Designing a minibinder against a Cellulomonas polyketide cyclase/dehydrase

The starting design was an 83-residue minibinder of four helices, lying across loops and a helical stretch of a Cellulomonas protein of the polyketide cyclase/dehydrase and lipid transport family. All structures were computed, and changes in binding came from a prediction model's assessment of each interface, not from measurement.

Target sequence: MPDEPTTPLPAPVRRSRFLPVPVADAWELLADGRHHDRLIPLTVVTGDEPGLGGQIRAVSGPGASRGWGLVDTMRIDAWDPPTDGSGGRASFTKLGPILLGTADIEVVPAATIDGQERCRATWTEQVWLAGPLPPAVTGPLLRPALDAMLRFALARAETWLVGHRGLPRGR

Starting design: QLSPSEKNILSALFFLLLMAAAEAGEEGVEAVFKLFKKIFNYDIDEDEMEEFEEEFAEFIEDDYDDYDEDDDEYYEYYEELYQ

In silico complex, binder last:
């Protein structure tokens, strides 16, 4: 009964970014997996409202709108939204069929600068492929793609969140 | 012409290749799309190919990997908040 791995798991991939928005705004965008198609290119997402036990299915790749691509099905197994003065954290367990592992989103308050509330978002992915190859082999193969995905997704999140505040003045 | 399972596997591989190639810059991304077009030319028309390429280009253009090195400042304020 293989309900837990007996082989080494790959090192997680983690990226953090300071966002010039309140914790609640970043949390709403990042922790709700249904918004990840705004963050990750060539991706279609469907899923439940966020919360413990909710499921999310993402398909990524050219032709994702036709259902072709890398399927990432997840269940929310930890859901601790931010409260007054604290950060929030969510954990997603990957259900396959190809991608296994976990994803974690954490958003915590950061120092206010010039009256602007700020936060730090941290996105962590520990991922390997189902199949005959061990996690310690397939995880590192995924690492360059995951690292790029996290970097682009967090940068895109900032662009999205800042863009909803209007256009710059003084062009 | 590709089977449904070949379309899934190849699209997944190309997505992973595109993400990895994005760190190498625009030429790497273009090379991956050229290969993708050669393999999928019977299943995806040219207009759809252009849409995929444009969508990906927009994401990599929005990536400003600049000066978000505030961990020291955040860490200092975080310690003060939580003692």
């Amino acid at each position: 009964m293989p309900d837990e791995p007996t082989t080494p798991l790959p090192a997680p991939v983690r990226r953090s970014r300071f966002l010039p928005v309140p914790v609640a705004d970043a949390w709403e965008l990042l922790a709700d997996g249904r918004h990840h198609d705004r963050l990750i290119p060539l991706t279609v997402v469907t899923g439940d409202e966020p919360g413990l036990g909710g499921q999310i299915r993402a398909v990524s790749g050219p032709g994702a709108s036709r259902g072709w691509g890398l399927v990432d099905t997840m269940r929310i197994d930890a859901w601790d939204p931010p409260t007054d003065g604290s950060g929030g954290r969510a954990s997603f367990t990957k259900l396959g069929p190809i991608l296994l592992g976990t994803a974690d989103i954490e958003v915590v308050p950061a120092a206010t600068i010039d009256g602007q509330e700020r936060c730090r978002a941290t996105w962590t992915e520990q991922v390997w492929l189902a199949g005959p190859l061990p996690p310690a082999v397939t995880g590192p193969l995924l690492r360059p793609a995951l690292d790029a995905m996290l970097r682009f997704a967090l940068a895109r999140a900032e662009t999205w969140l800042v863009g909803h505040r209007g256009l710059p003045r003084g062009r | 012409q590709l089977s449904p399972s070949e379309k899934n596997i190849l699209s997944a591989l190309f997505f992973l290749l595109l993400m990895a190639a994005a760190e190498a810059g625009e030429e790497g991304v273009e090379a991956v799309f050229k290969l993708f077009k050669k393999i999928f030319n019977y299943d995806i028309d040219e207009d759809e190919m252009e849409e995929f390429e444009e969508e990906f280009a927009e994401f990599i253009e929005d990536d400003y990997d600049d000066y978000d090195e505030d961990d020291d400042e955040y860490y200092e304020y975080y310690e003060e908040l939580y003692q």

The binder's first helix ran from the target's loop at Pro62 and Trp68, past Ile40 and Pro41, to the target helix bearing Ala145 and Phe152. The second binder helix also touched that loop. The third stretched across the target from Arg66, over Leu42, to Arg151 and Arg156. Each trial was made from the best design so far, called the parent.

Trial 1 evaluated F15N+Y64Q, which was predicted to hurt binding severely. Binder Phe15 had rested against target Ile40, Ser60 and Gly61, while binder Tyr64 had no steady contact. The variant could not be placed with confidence. Trading a large nonpolar ring for a small amide may have left a gap, though the two replacements were not separated.

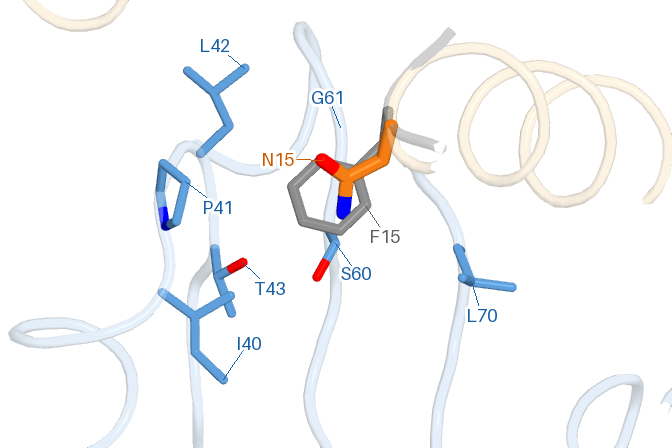
F15N is shown near target Ile40, Ser60 and Gly61, with the old side chain gray, the new one orange and target residues blue. The close-ups each come from a single predicted structure, whose polar contacts are dashed; the text goes by what most predictions agree on, which may be fewer bonds.

In trial 2, F36L appeared to help predicted binding. Both phenylalanine and leucine at this position in the binder's second helix packed against target Pro62. The contacts did not explain the gain, though a smaller hydrophobic side chain may have fitted the proline more easily. This variant became the parent.

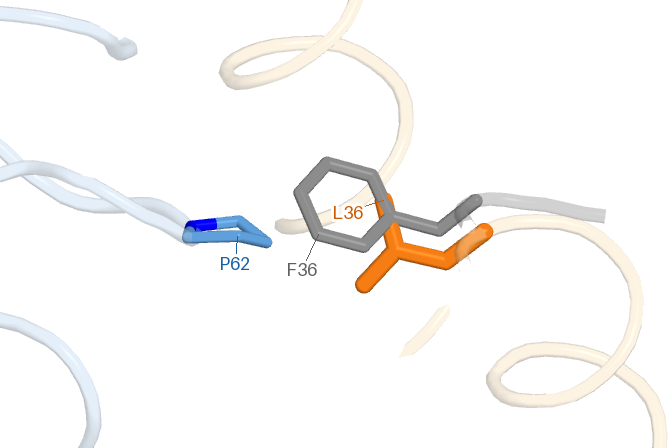
F36L is shown beside target Pro62.

For the binder carrying I44L+Y67F, in trial 3, predicted association was strongly disfavored relative to the parent. Binder Ile44, in a loop, had touched target Pro62 and Trp68, but leucine kept only the proline. Binder Phe67 reached target Arg151, where the tyrosine had held no steady contact. The binder shifted and its Glu48 lost the salt bridge to target Arg66, so the new packing came at a cost elsewhere.

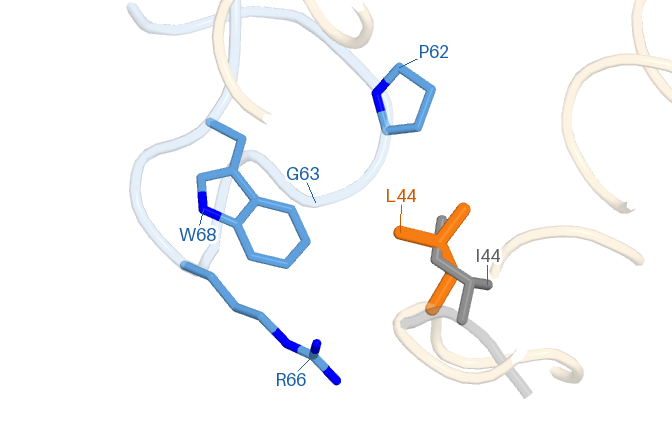
I44L is shown near target Pro62, Arg66 and Trp68, with the old binder laid onto the new pose.

Trial 4 took Y67F alone, and it weakened the modelled interaction. Neither residue at this position in the binder's third helix touched the target steadily, so the contacts left the result unexplained. The loss was smaller than in trial 3, suggesting that I44L had added to the damage there.

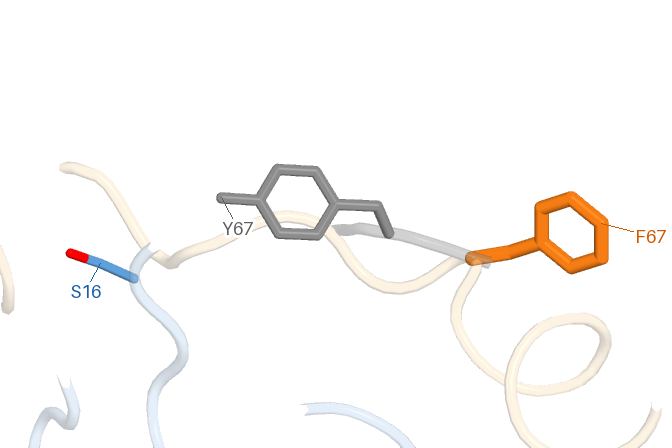
Y67F is shown with target Ser16.

Following F15Y in trial 5, the complex showed badly impaired predicted binding. No dependable pose replaced the one in which binder Phe15 met target Ile40, Ser60 and Gly61. Tyrosine adds only a hydroxyl, so this site probably had little room for extra length or polarity.

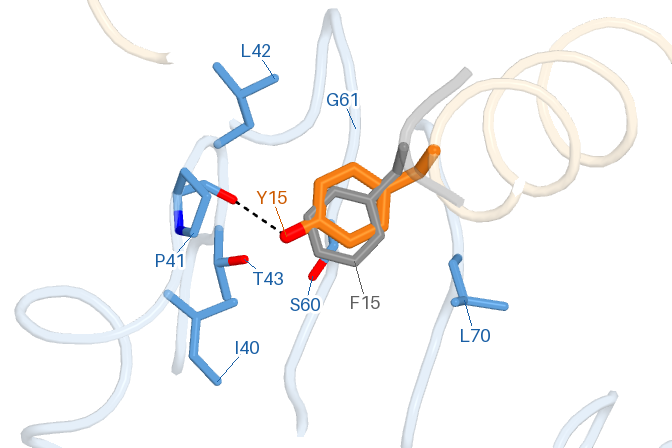
F15Y is shown among target Ile40, Pro41, Ser60 and Gly61.

Trial 6 set S11V+D66F against the parent, and the predicted advantage went to the parent by a wide margin. Binder Ser11, in the first helix, had hydrogen-bonded to the backbone of target Pro62 and Trp68 and lain against the tryptophan. Binder Asp66 had no steady partner. Valine cannot form side-chain hydrogen bonds, a plausible reason why no reliable pose emerged, but this trial could not apportion the loss.

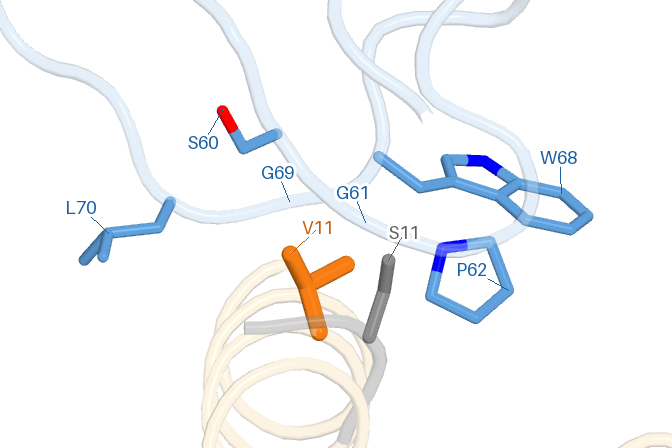
S11V is shown near target Pro62 and Trp68, with the variant laid onto the earlier design's pose.

Trial 7 assessed E48L+Y75F, which greatly reduced predicted binding. Binder Glu48 had formed a salt bridge with target Arg66, whereas the uncharged leucine only grazed target Pro62. In the binder's fourth helix, Tyr75 had packed against target Phe18, which phenylalanine merely brushed. The pose moved, and binder Ser11 lost its hydrogen bond to target Pro62. Either replacement could have been responsible.

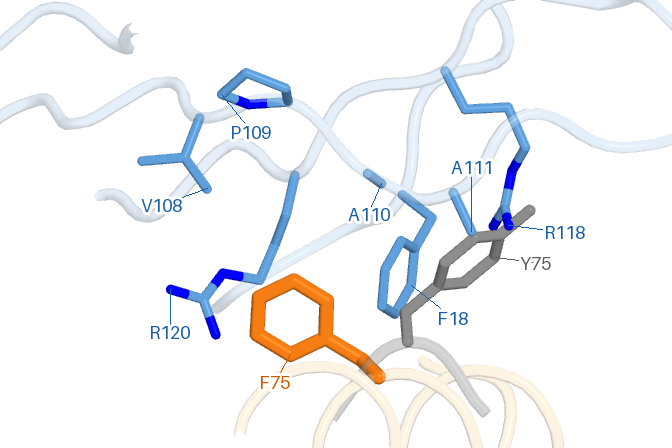
Y75F is shown near target Phe18, Arg118 and Arg120.

In trial 8, S11V alone looked very harmful to predicted binding. With binder Ser11's hydrogen bonds to the target loop removed, the model again found no convincing placement. This replacement was thus enough to account for trial 6, leaving the effect of D66F open.

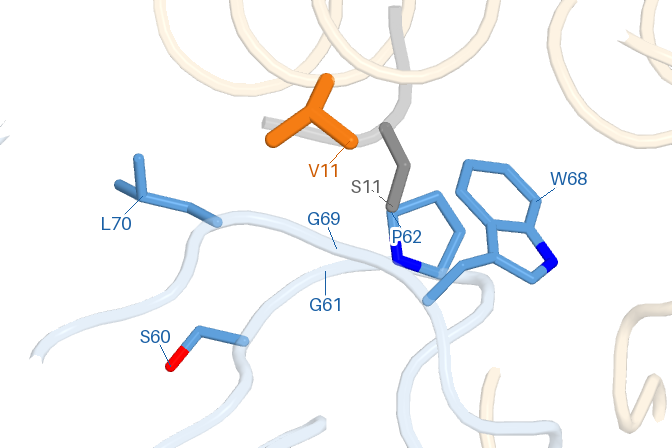
S11V is shown beside target Gly61, Pro62 and Trp68.

With Y75D, in trial 9, predicted association fell far below the parent's. The short, charged aspartate made no steady contact where binder Tyr75 had met target Phe18. The binder moved, and its Glu55 came away from target Pro41. Both replacements tried at position 75 had loosened the contact with target Phe18, suggesting that it helped steady this parent.

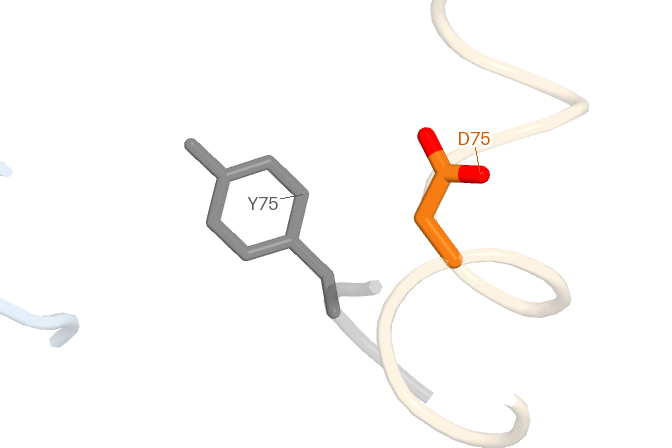
Y75D is shown with the old binder laid onto the new pose and no target residue close enough to draw.

The main finding of trial 10 was that D63Y+D66F strengthened the modelled interaction. In the parent, binder Asp63 only skimmed target Arg17 and Ala155, and binder Asp66 had no steady contact. The new Tyr63 hydrogen-bonded to target Arg151 and packed against it, Phe152 and Ala155. The new Phe66 covered target Arg17, Ala155, Glu158 and Thr159.

Aromatic rings can lie along the nonpolar stems of charged side chains, so the pair probably let the binder's third helix bury more of this surface than the short aspartates could. Neither replacement could be credited alone. Both were carried forward with F36L as the new parent.

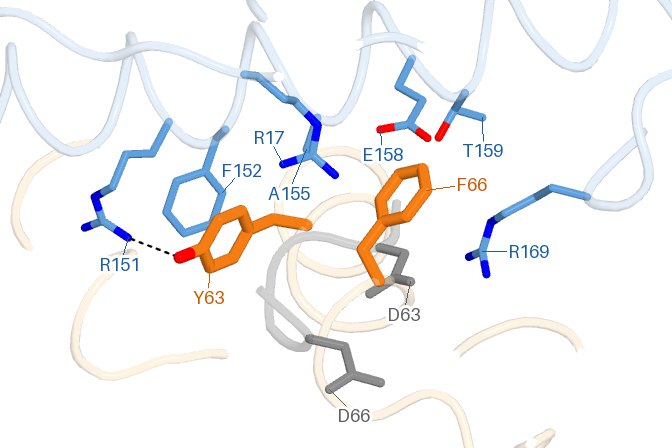
D63Y+D66F is shown against target Arg17, Arg151, Phe152, Ala155, Glu158 and Thr159.

After N8L+F15Y in trial 11, modelled binding was much poorer. Binder position 8 made only glancing contact around target Trp68 and Gly69 with either side chain. Binder Tyr15 gave up phenylalanine's contact with target Ile40, reached Leu42 and Leu70, and hydrogen-bonded to the backbone of Pro41. In the shifted pose, however, binder Ser11 lost its hydrogen bonds to the target loop.

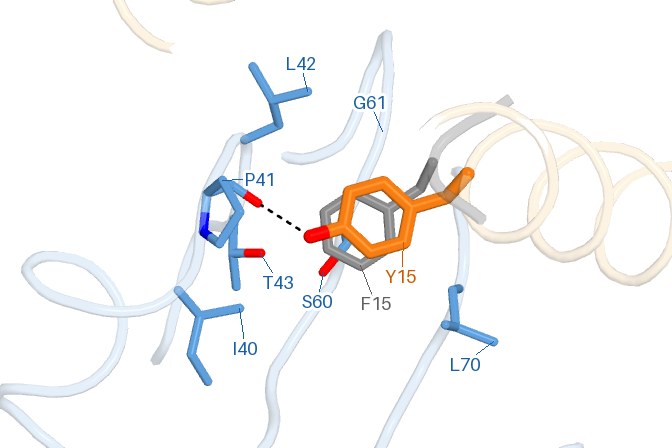
F15Y is shown among target Ile40, Pro41, Leu42 and Leu70.

Trial 12 compared F15Y alone with the parent, and the prediction heavily favored the parent. Binder Tyr15 again bonded to the backbone of target Pro41 and left Ile40. As the pose changed, binder Phe40 and Asp43 lost target Trp68, and binder Ala22 lost target Phe152. The new hydrogen bond apparently could not repay the disturbed packing.

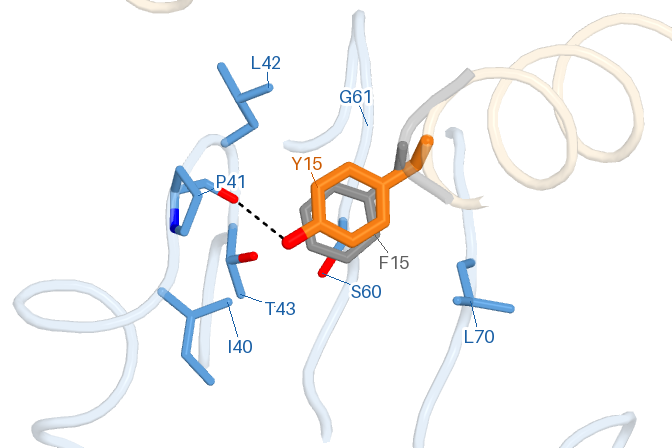
F15Y is shown near target Pro41, Leu42, Ser60 and Gly61.

Trial 13 evaluated S11V on this parent, where it sharply lowered predicted binding. No trustworthy pose was found. The aromatic pair on the binder's third helix evidently could not make up for losing Ser11 at target Pro62 and Trp68.

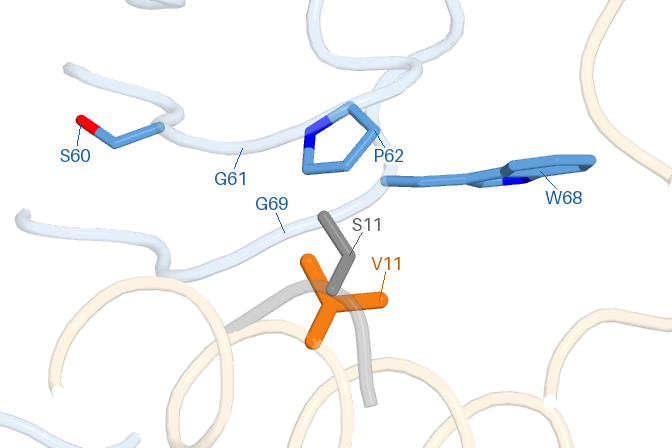
S11V is shown next to target Pro62, Trp68 and Gly69.

In trial 14, A20G+L36Q seemed to cost a great deal of predicted binding. Binder Ala20 had lightly touched target Pro144 and Ala145, and glycine brushed only the latter. Binder Gln36 still met target Pro62, but the pose shifted and binder Ile44 lost that proline. Glycine may have loosened the first helix, or the polar glutamine may have suited the proline poorly. Neither was tried alone.

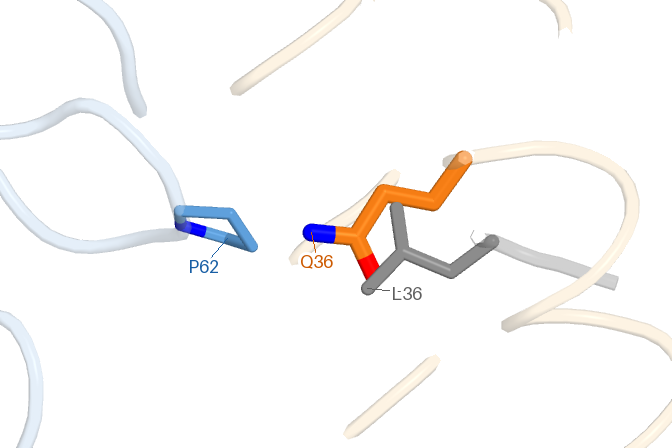
L36Q is shown beside target Pro62.

For the binder carrying S11D, in trial 15, association was predicted to be far less favorable than the parent's, and the placement became uncertain. Like valine, aspartate is larger than serine and normally cannot donate a side-chain hydrogen bond. Together the results suggested that the backbone at target Pro62 and Trp68 needed a small, neutral donor.

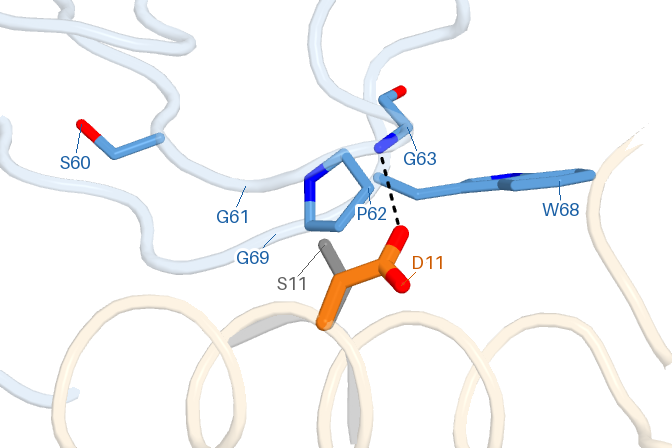
S11D is shown near target Pro62, Gly63 and Trp68.

Trial 16 introduced F52L+Y74F, which greatly weakened the computed interaction. Binder Phe52, in the third helix, had spanned target Leu42, Pro62 and Gly63, but leucine reached only the proline. Binder position 74 had no steady contact before or after. The shifted binder gained a salt bridge from its Glu51 to target Arg66, while its Glu55 lost contact with target Pro41.

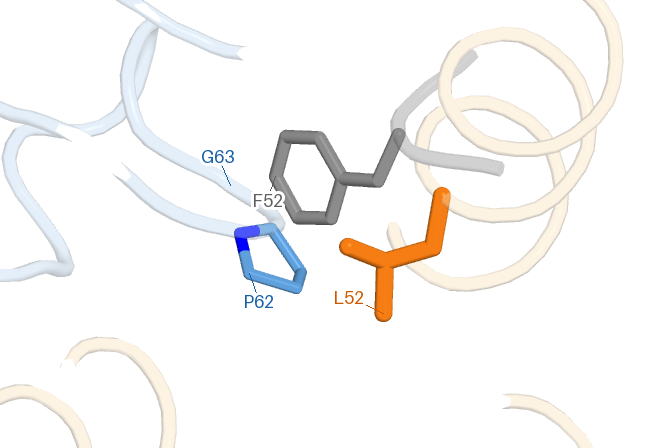
F52L is shown near target Pro62 and Gly63, with the old binder laid onto the new pose.

Following F52L alone in trial 17, the complex showed impaired predicted binding. Binder Leu52 again touched only target Pro62, and the pose moved, with binder Phe15 picking up target Leu42. Leucine was probably too small to bridge the target loops. The milder loss suggested that Y74F had contributed in trial 16, though its contacts did not show how.

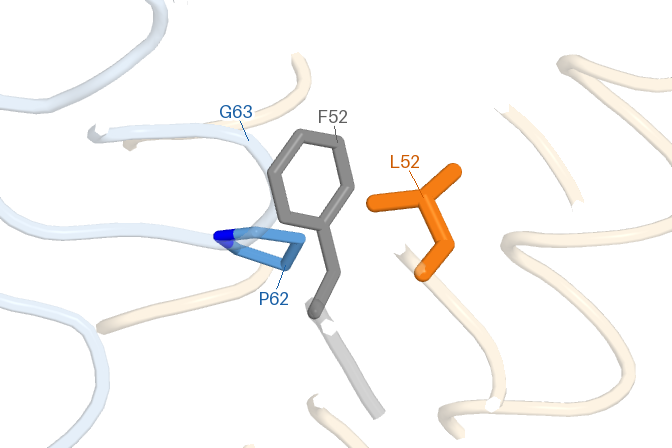
F52L is shown with target Pro62 and Gly63, the old binder again laid onto the new pose.

The best design overall came from trial 10 and carried F36L+D63Y+D66F. Its predicted binding was far better than the starting design's, and its interface was modelled with confidence.

Final design: QLSPSEKNILSALFFLLLMAAAEAGEEGVEAVFKLLKKIFNYDIDEDEMEEFEEEFAEFIEDYYDFYDEDDDEYYEYYEELYQ

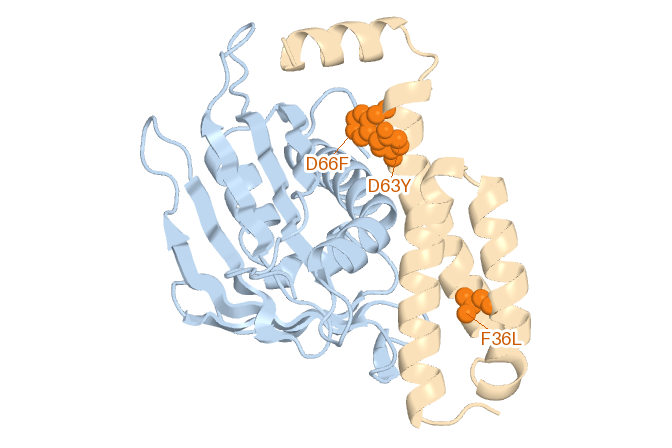
The whole final complex is shown with the target pale blue, the binder pale orange and the side chains that differ from the start as orange spheres.

The predictions favored a binder with a small hydrogen-bond donor, Ser11, against the backbone of target Pro62 and Trp68. They favored full phenylalanine rings at binder position 15, over target Ile40, Ser60 and Gly61, and at position 52, between target Leu42 and Pro62. Leucine was preferred to phenylalanine at binder position 36, and the aromatic pair Tyr63 and Phe66 to aspartates on the target surface around Arg151 and Ala155. Binder Tyr67, which hydrogen-bonded to target Arg17 in the final design, and Tyr75 were best retained on the evidence of an earlier parent. Keeping binder Ile44 by target Trp68 and Glu48 by target Arg66 was supported only by paired replacements. The changes to avoid were a larger or charged side chain at binder position 11, a polar group at 15, a smaller hydrophobe at 52, and new contacts gained by displacing the binder from the target's Pro62 to Trp68 loop.